The binding site on this CDC27 family protein, from an unclassified Lebetimonas, poses a mixed chemical problem. Its helices expose aromatic and aliphatic side chains among lysines, asparagines and an aspartate, and a polar loop adjoins them. A binder has to cover the nonpolar surface while leaving the charged and hydrogen-bonding groups with either a partner or access to water.

The target sequence, which may be one domain of the protein, is: MTLAKNYYKNGDYENALKWAKNANLQNKNKPESWIIVAKSLYKLNQKQKAIKILKIYYDYTKNKDILNIIERMKNGETF

The starting binder is a nanobody: DVQLQASGGGSVQAGGSLRLSCVASQNILSLDGMGWYRQVPGSQRERVALIYEDLTYEAGSVEGRFTISRDNAKNSIYLQMNNLKPEDSAVYYCRALKGGVYWGQGTQVTVSS

Co-folded model of the target and the binder:
């Protein structure tokens, strides 16, 4: 997960996306990989896909932190 | 309307393995995720695992022991359950999303000590 976070911080959202998906294979019960995938897609102008991914995760996990991120994306906030 | 058919349940001793299968009536690439829930009598259904595209979720109670996977050609998802424990005993339900929520029939998993 550290690699994906570093790519995201540096504005390399394509690699952040790729490596967040890889990190998901090793830590599947935490939201971090789903969040970085969604935030990366958001930065890549795929807002609808980003929100969809987070809604799917929220529906399954009921993680309330995810709901806040969804609302911020709907409102066009910067990440 | 998505129809889901789950199979692969059974009885095993603790430490054993089972593999659950769920076949969807539609192309699973058109679905908004599929996954597994489980239910013990008297309790609410518990989230077990989810798969959507390249992303997965596995509940903390089963992480490292259960693995969700899919086979797009067979319109199926699987739950490989290893190192089974008596607390894993439950009815396991397949669930899919497509505009709404769709449930399969349950398959019983019973783990004896």
């Amino acid at each position: 997960m550290t690699l994906a976070k570093n790519y995201y911080k540096n504005g390399d959202y394509e690699n952040a996306l790729k490596w967040a998906k890889n990190a998901n294979l090793q830590n599947k019960n935490k939201p971090e990989s789903w969040i970085i995938v969604a935030k990366s897609l958001y930065k890549l102008n795929q807002k609808q896909k980003a929100i969809k991914i987070l809604k799917i995760y929220y529906d399954y996990t009921k993680n309330k932190d995810i709901l806040n991120i969804i609302e911020r994306m709907k409102n066009g906030e910067t990440f | 309307d998505v129809q889901l058919q789950a199979s692969g349940g059974g009885s095993v001793q603790a430490g054993g393995s089972l593999r659950l299968s769920c076949v969807a009536s539609q192309n699973i690439l058109s679905l908004d995720g599929m996954g597994w829930y489980r239910q013990v009598p008297g309790s609410q259904r518990e989230r077990v695992a989810l798969i959507y595209e390249d992303l997965t979720y596995e509940a903390g109670s089963v992480e490292g022991r259960f693995t969700i996977s899919r086979d797009n050609a067979k319109n199926s998802i699987y739950l490989q359950m290893n190192n089974l424990k008596p607390e894993d005993s439950a009815v396991y339900y397949c669930r899919a999303l497509k505009g709404g929520v769709y449930w399969g029939q349950g398959t019983q998993v019973t783990v004896s000590s």

All structures and binding effects described here come from computation, and none has been measured at the bench. Residues are numbered sequentially along each chain, not by an antibody scheme. Target residues are always labelled as such, and all others belong to the binder. Each variant is compared with the parent sequence, the best design at that point.

## Variant 1: L50E

L50E, in CDR2, is predicted to destabilize the complex greatly. L50 lies against target W34, I56 and Y60. Glutamate hydrogen-bonds to target Y60 but loses target W34, while G35 and Y37 both let go of target Y60. One hydrogen bond probably cannot repay the cost of stripping water from a carboxylate in this nonpolar patch.

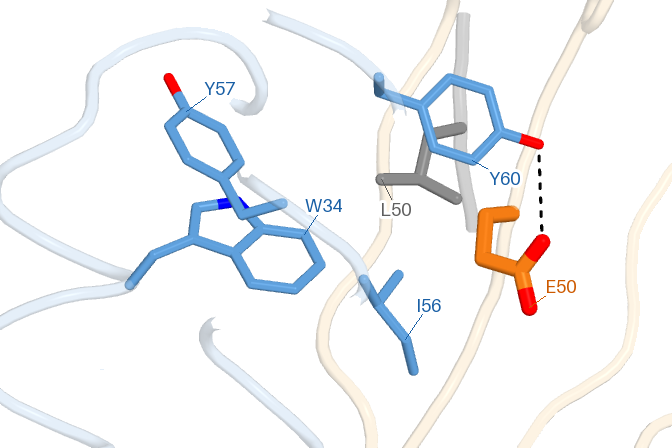
L50E beside target W34, I56, Y57 and Y60, with the old side chain gray, the new one orange and target residues blue. Dashes in these pictures mark polar contacts in a single prediction; the text counts only contacts that most of the models share.

## Variant 2: L55F

With L55F in CDR2, the nanobody is predicted to bind much more weakly. Leucine fits among target K21, N24, W34 and V37. Phenylalanine loses target N24, and nearby Y52 and D54 lose packing against target lysines. The rigid ring may be the wrong shape for this space, despite being hydrophobic.

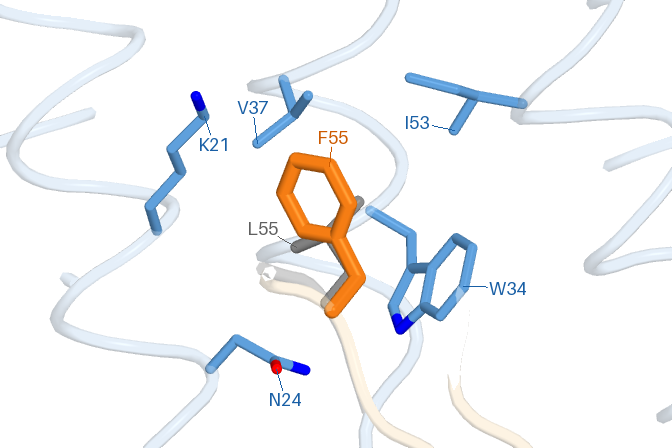
L55F with target K21, N24, W34, V37 and I53.

## Variant 3: L50F

L50F ranks about level with the parent sequence and is not kept. The ring retains target W34 and Y60, and exchanges target I56 for target Y57 and T61. This looks like an even trade of one nonpolar fit for another.

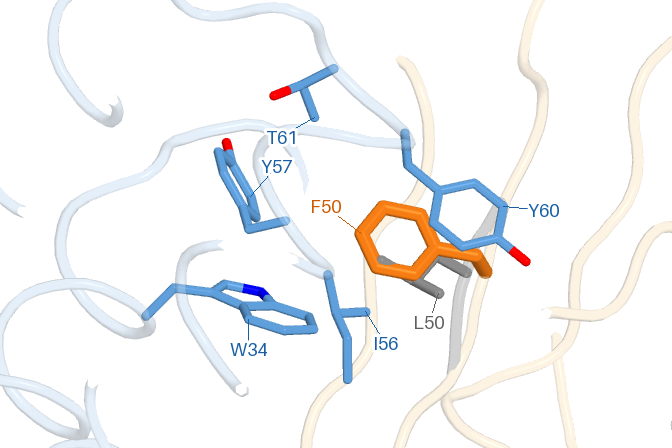
L50F among target W34, I56, Y57, Y60 and T61.

## Variant 4: T56I

The CDR2 mutation T56I is predicted to stabilize the complex, and it enters the parent sequence. The backbone hydrogen bonds to target N24 and W34 persist. Threonine's side-chain bond to target N24 gives way to isoleucine packing against target K28, while L55 loses target K21. Lysine has a long hydrocarbon stem, and contact with it may be worth more here than the hydroxyl's bond.

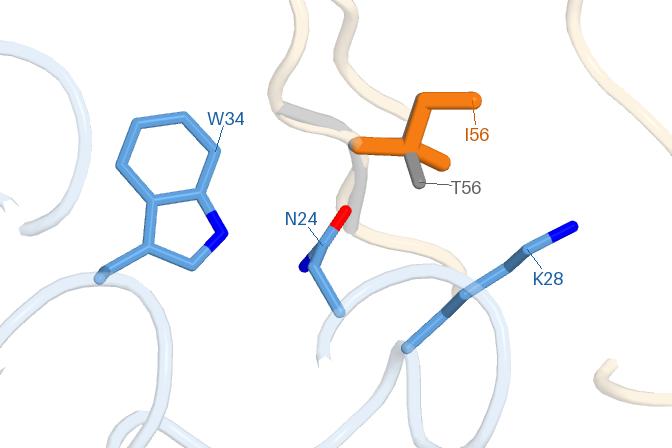
T56I next to target N24, K28 and W34.

## Variant 5: L55W and Y57W

Together, L55W and Y57W in CDR2 rank far lower. W55 keeps leucine's partners and adds target K21. W57 keeps tyrosine's partners and adds a hydrogen bond to the backbone of target N29, but framework E63 loses its hold on that asparagine. The contacts alone hardly explain so large a drop. Crowding at position 55 would agree with L55F, although neither tryptophan is tested alone.

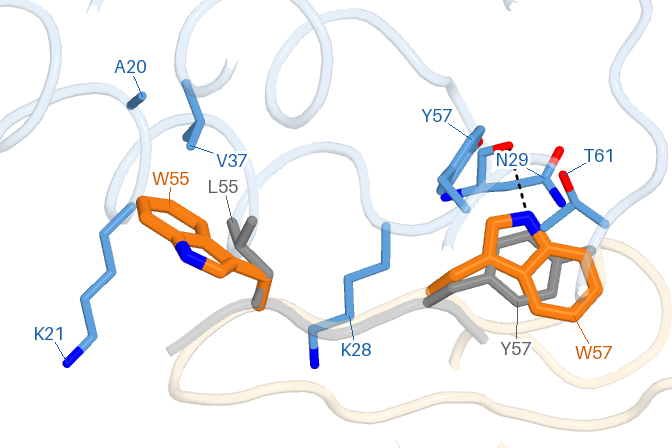
L55W and Y57W with target residues including K21, N29, V37, Y57 and T61.

## Variant 6: E58Y

Weaker binding is predicted for E58Y, also in CDR2. Glutamate holds target K28 through packing, a salt bridge and a hydrogen bond between the two backbones. Tyrosine retains only the packing, and its backbone bonds to target N29 instead. That exchange probably leaves the target's loop less well secured.

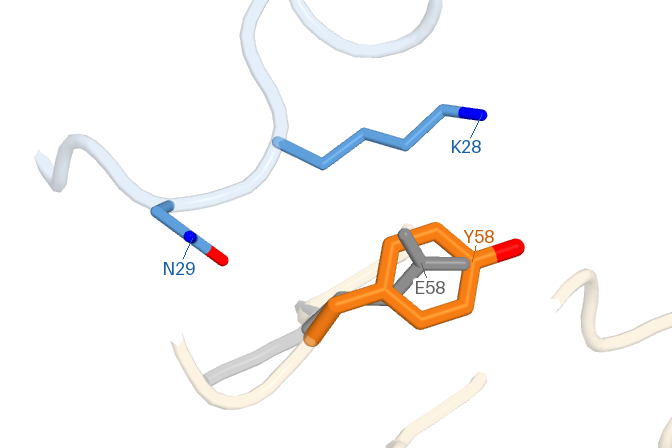
E58Y alongside target K28 and N29.

## Variant 7: Y57G and E58L

The variant carrying Y57G and E58L is predicted to bind more tightly, and both mutations join T56I in the parent sequence. Glycine gives up tyrosine's packing against target N29, Y57 and T61 and only grazes the surface. L58 loses the salt bridge to target K28 but keeps the packing and the backbone pairing.

Hydrogen bonds around target Y60 also rearrange: those from G35 and R47 disappear, and the backbones of V48 and A59 form new ones. Removing the binder's ring may let the target's tyrosine settle against the main chain. Neither mutation can be credited alone, but the charge at position 58 appears dispensable in this combination.

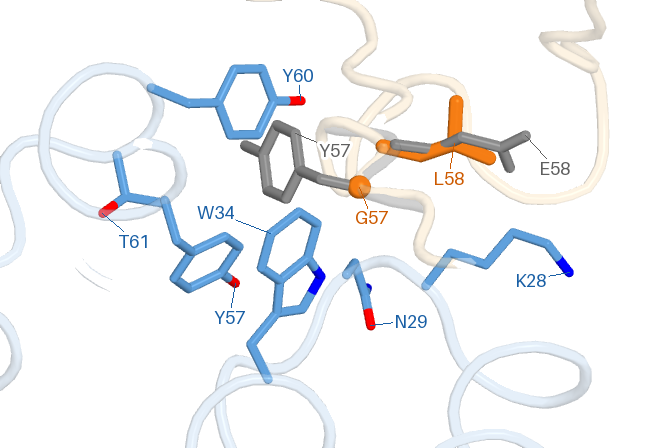
Y57G and E58L with target K28, N29, W34, Y57, Y60 and T61.

## Variant 8: R95N

In CDR3, R95N is predicted to destabilize the complex severely. Arginine forms a salt bridge with target D59, whereas the shorter, neutral asparagine makes no lasting contact with the target. L97 also loses its contact with that aspartate, which suggests that the charge pair helps hold CDR3 against the helix.

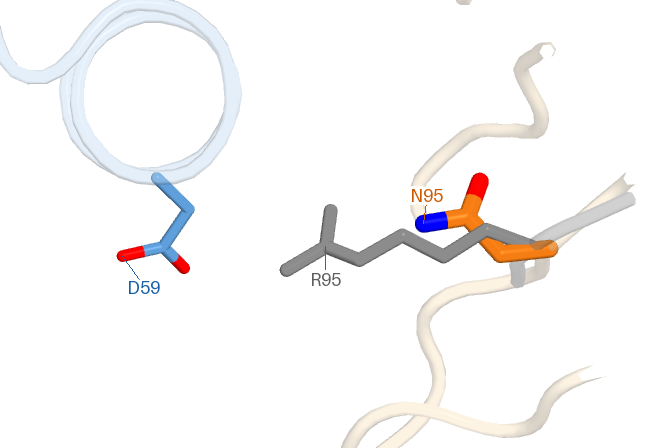
R95N and target D59.

## Variant 9: L58Y and K98A

Combining L58Y with the CDR3 mutation K98A gives a design that ranks far lower. Y58 still touches target K28, but the backbone pairing is gone, and I56 and E63 also lose contacts with that lysine. Position 98 has no persistent target contact before or after. The resemblance to E58Y points toward the tyrosine, though an indirect effect of K98A cannot be excluded.

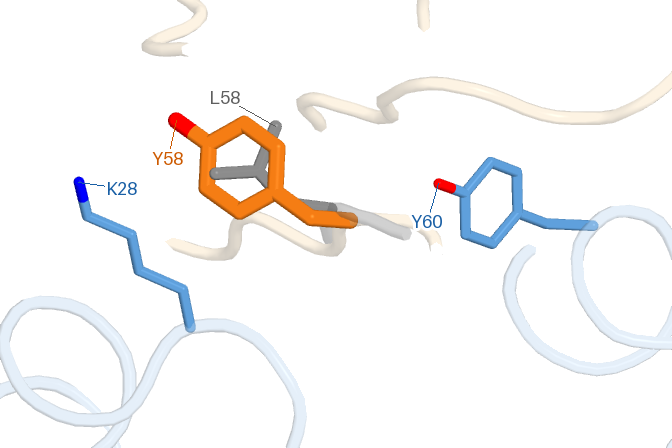
L58Y with target K28 and Y60.

## Variant 10: L50M

The L50M variant is predicted to bind more weakly. In the current parent sequence, leucine reaches target W34, I56, Y57 and Y60, and methionine keeps only target W34 and Y60. A flexible, unbranched chain seems to cover this patch less well, even with similar size and hydrophobicity.

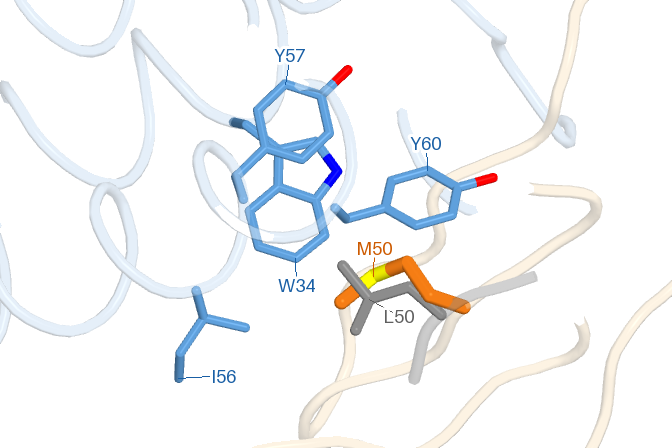
L50M against target W34, I56, Y57 and Y60.

## Variant 11: D54Q

D54Q, in CDR2, leaves predicted binding essentially unchanged, so D54 stays. Glutamine still rests against target K21 but cannot form the salt bridge. This charge pair apparently adds little, perhaps because water competes well for both partners.

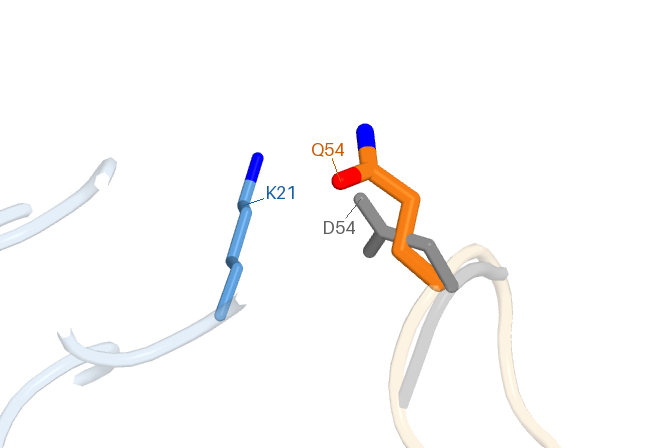
D54Q beside target K21.

## Variant 12: L50V and Y52R

The CDR2 pair L50V and Y52R is predicted to destabilize the complex strongly. The shorter valine no longer reaches target I56 and Y57. Arginine keeps tyrosine's contact with target I56 but loses target K49 and I53, and it brings positive charge close to target lysines. Both mutations thin the nonpolar coverage of the same helix, and their shares of the loss cannot be separated.

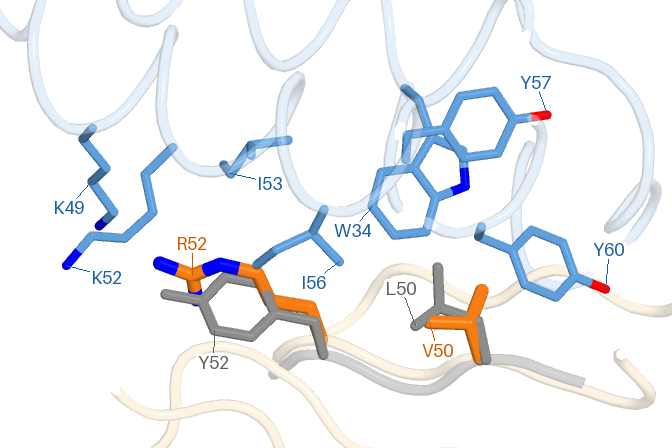
L50V and Y52R with target W34, K49, K52, I53, I56, Y57 and Y60.

## Variant 13: Y52F and I56T

Y52F with the reversion I56T ranks lower. Phenylalanine stays on target I53 and I56 while trading target K49 for target K52. Threonine regains its hydrogen bond to target N24 and still touches target K28, so the contacts show no obvious deficit. Undoing the earlier T56I gain could be explanation enough, which leaves the value of the Y52 hydroxyl unsettled.

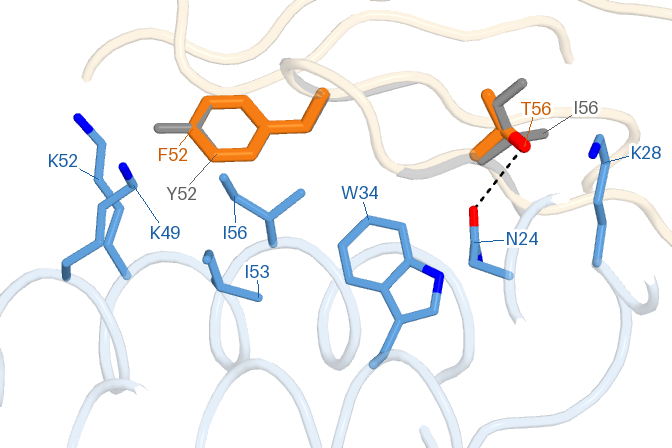
Y52F and I56T with target N24, K28, W34, K49, K52, I53 and I56.

## Variant 14: D54E and G57Y

With D54E and G57Y, the nanobody is predicted to bind more weakly. E54 preserves both the packing and the salt bridge with target K21. The restored tyrosine contacts target N29, Y57 and Y60, but the hydrogen bonds to target Y60 move from V48 and A59 to W36, Y37 and A49. This fits the idea that a ring at position 57 forces a less favorable arrangement, although D54E may also contribute.

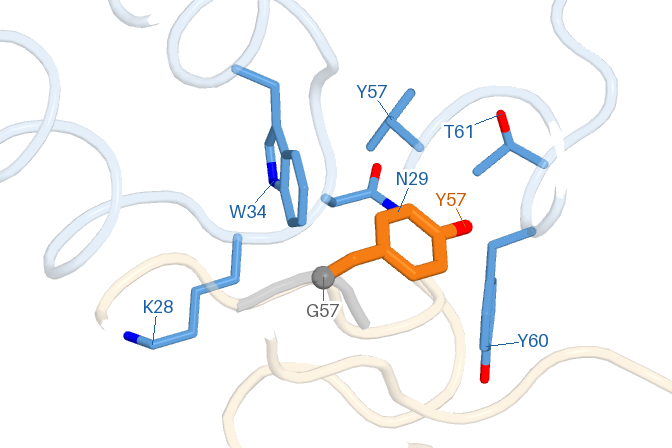
G57Y among target K28, N29, W34, Y57, Y60 and T61.

## Variant 15: L50W

L50W ranks far below the parent sequence. Tryptophan keeps target W34 and Y60 and adds target T61, but loses target I56 and Y57. Two backbone hydrogen bonds also break, from V48 to target Y60 and from L58 to target K28. Phenylalanine is tolerated in the starting design, so the larger indole may exceed the available room.

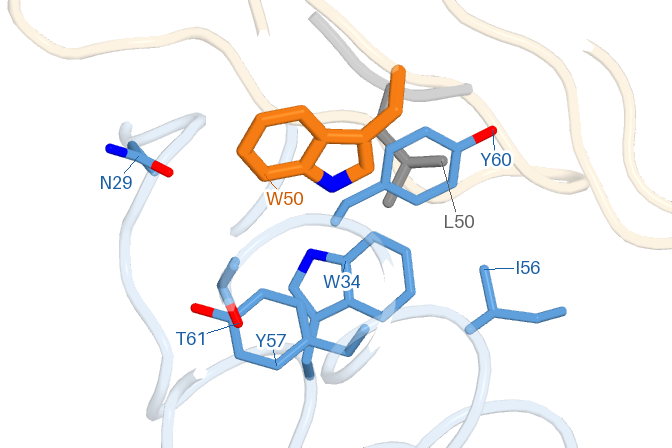
L50W with target N29, W34, I56, Y57, Y60 and T61.

## Variant 16: Y52D

Much weaker binding is predicted for Y52D. Aspartate gains a salt bridge to target K52 and still touches target I56, but gives up target K49 and I53. L97 also loses its packing against target I56 and D59. A new charge pair seems a poor substitute for an aromatic ring spanning two isoleucines.

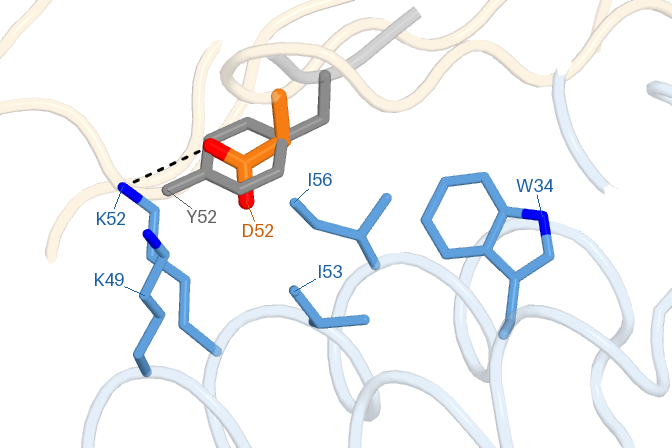
Y52D near target W34, K49, K52, I53 and I56.

## Variant 17: I56Q

I56Q is predicted to stabilize the complex and is carried forward. Like isoleucine, glutamine lies against target K28 and bonds through its backbone to target N24 and W34. Elsewhere, L50 loses target Y57 and A59 loses its bond to target Y60, so the contacts do not explain the gain. Possibly glutamine offers enough hydrocarbon for the lysine stem, while its amide suits the polar surroundings.

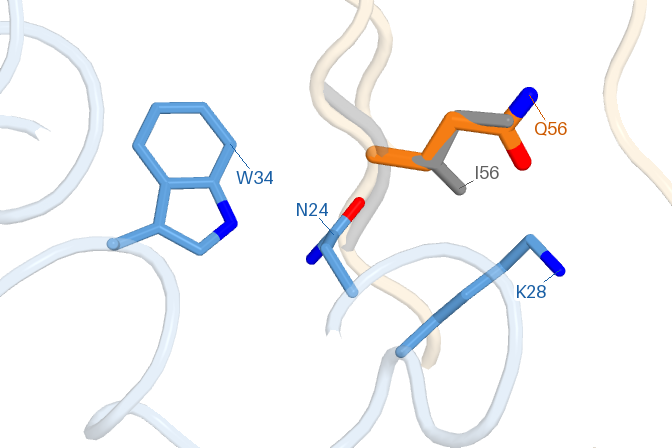
I56Q next to target N24, K28 and W34.

## The resulting design and the target's preferences

The best design overall is variant 17, which carries T56Q, Y57G and E58L relative to the start: DVQLQASGGGSVQAGGSLRLSCVASQNILSLDGMGWYRQVPGSQRERVALIYEDLQGLAGSVEGRFTISRDNAKNSIYLQMNNLKPEDSAVYYCRALKGGVYWGQGTQVTVSS

It ranks far higher than the starting nanobody, and its interface is predicted with confidence.

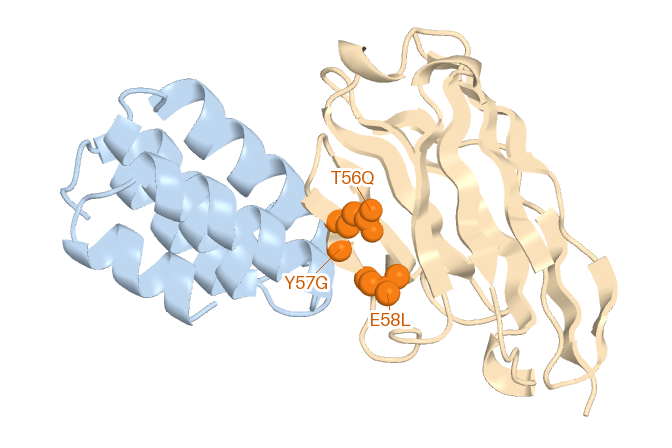
The whole final complex, with the target pale blue, the binder pale orange and side chains that differ from the start shown as orange spheres.

The predictions favor a closely fitted hydrophobic center in CDR2. Leucine suits position 50, over target W34, I56 and Y60. Phenylalanine matches it in the starting background, but methionine does worse, and glutamate and tryptophan far worse. Position 55 favors leucine over large aromatics against target N24, W34 and V37. Position 52 favors an aromatic ring across target I53 and I56, with tyrosine the best supported choice and charged replacements best avoided.

Along the target's polar loop, the favored designs bind largely through their backbone. Position 56 hydrogen-bonds to target N24 and W34, and its side chain does best as glutamine, followed by isoleucine and then threonine. G57 and L58 are favored as a pair that preserves the backbone pairing with target K28. Both variants with tyrosine at position 58 lose that bond and rank lower.

Charge pairs differ in predicted value. R95 is worth keeping opposite target D59, whereas position 54 tolerates neutral glutamine. The salt bridges from D32 to target K52 and from E53 to target K49 remain untested. Overall, the predictions favor keeping L50, Y52, L55 and R95, protecting the backbone bonds at positions 56 and 58, and avoiding charge or excess bulk in the hydrophobic center.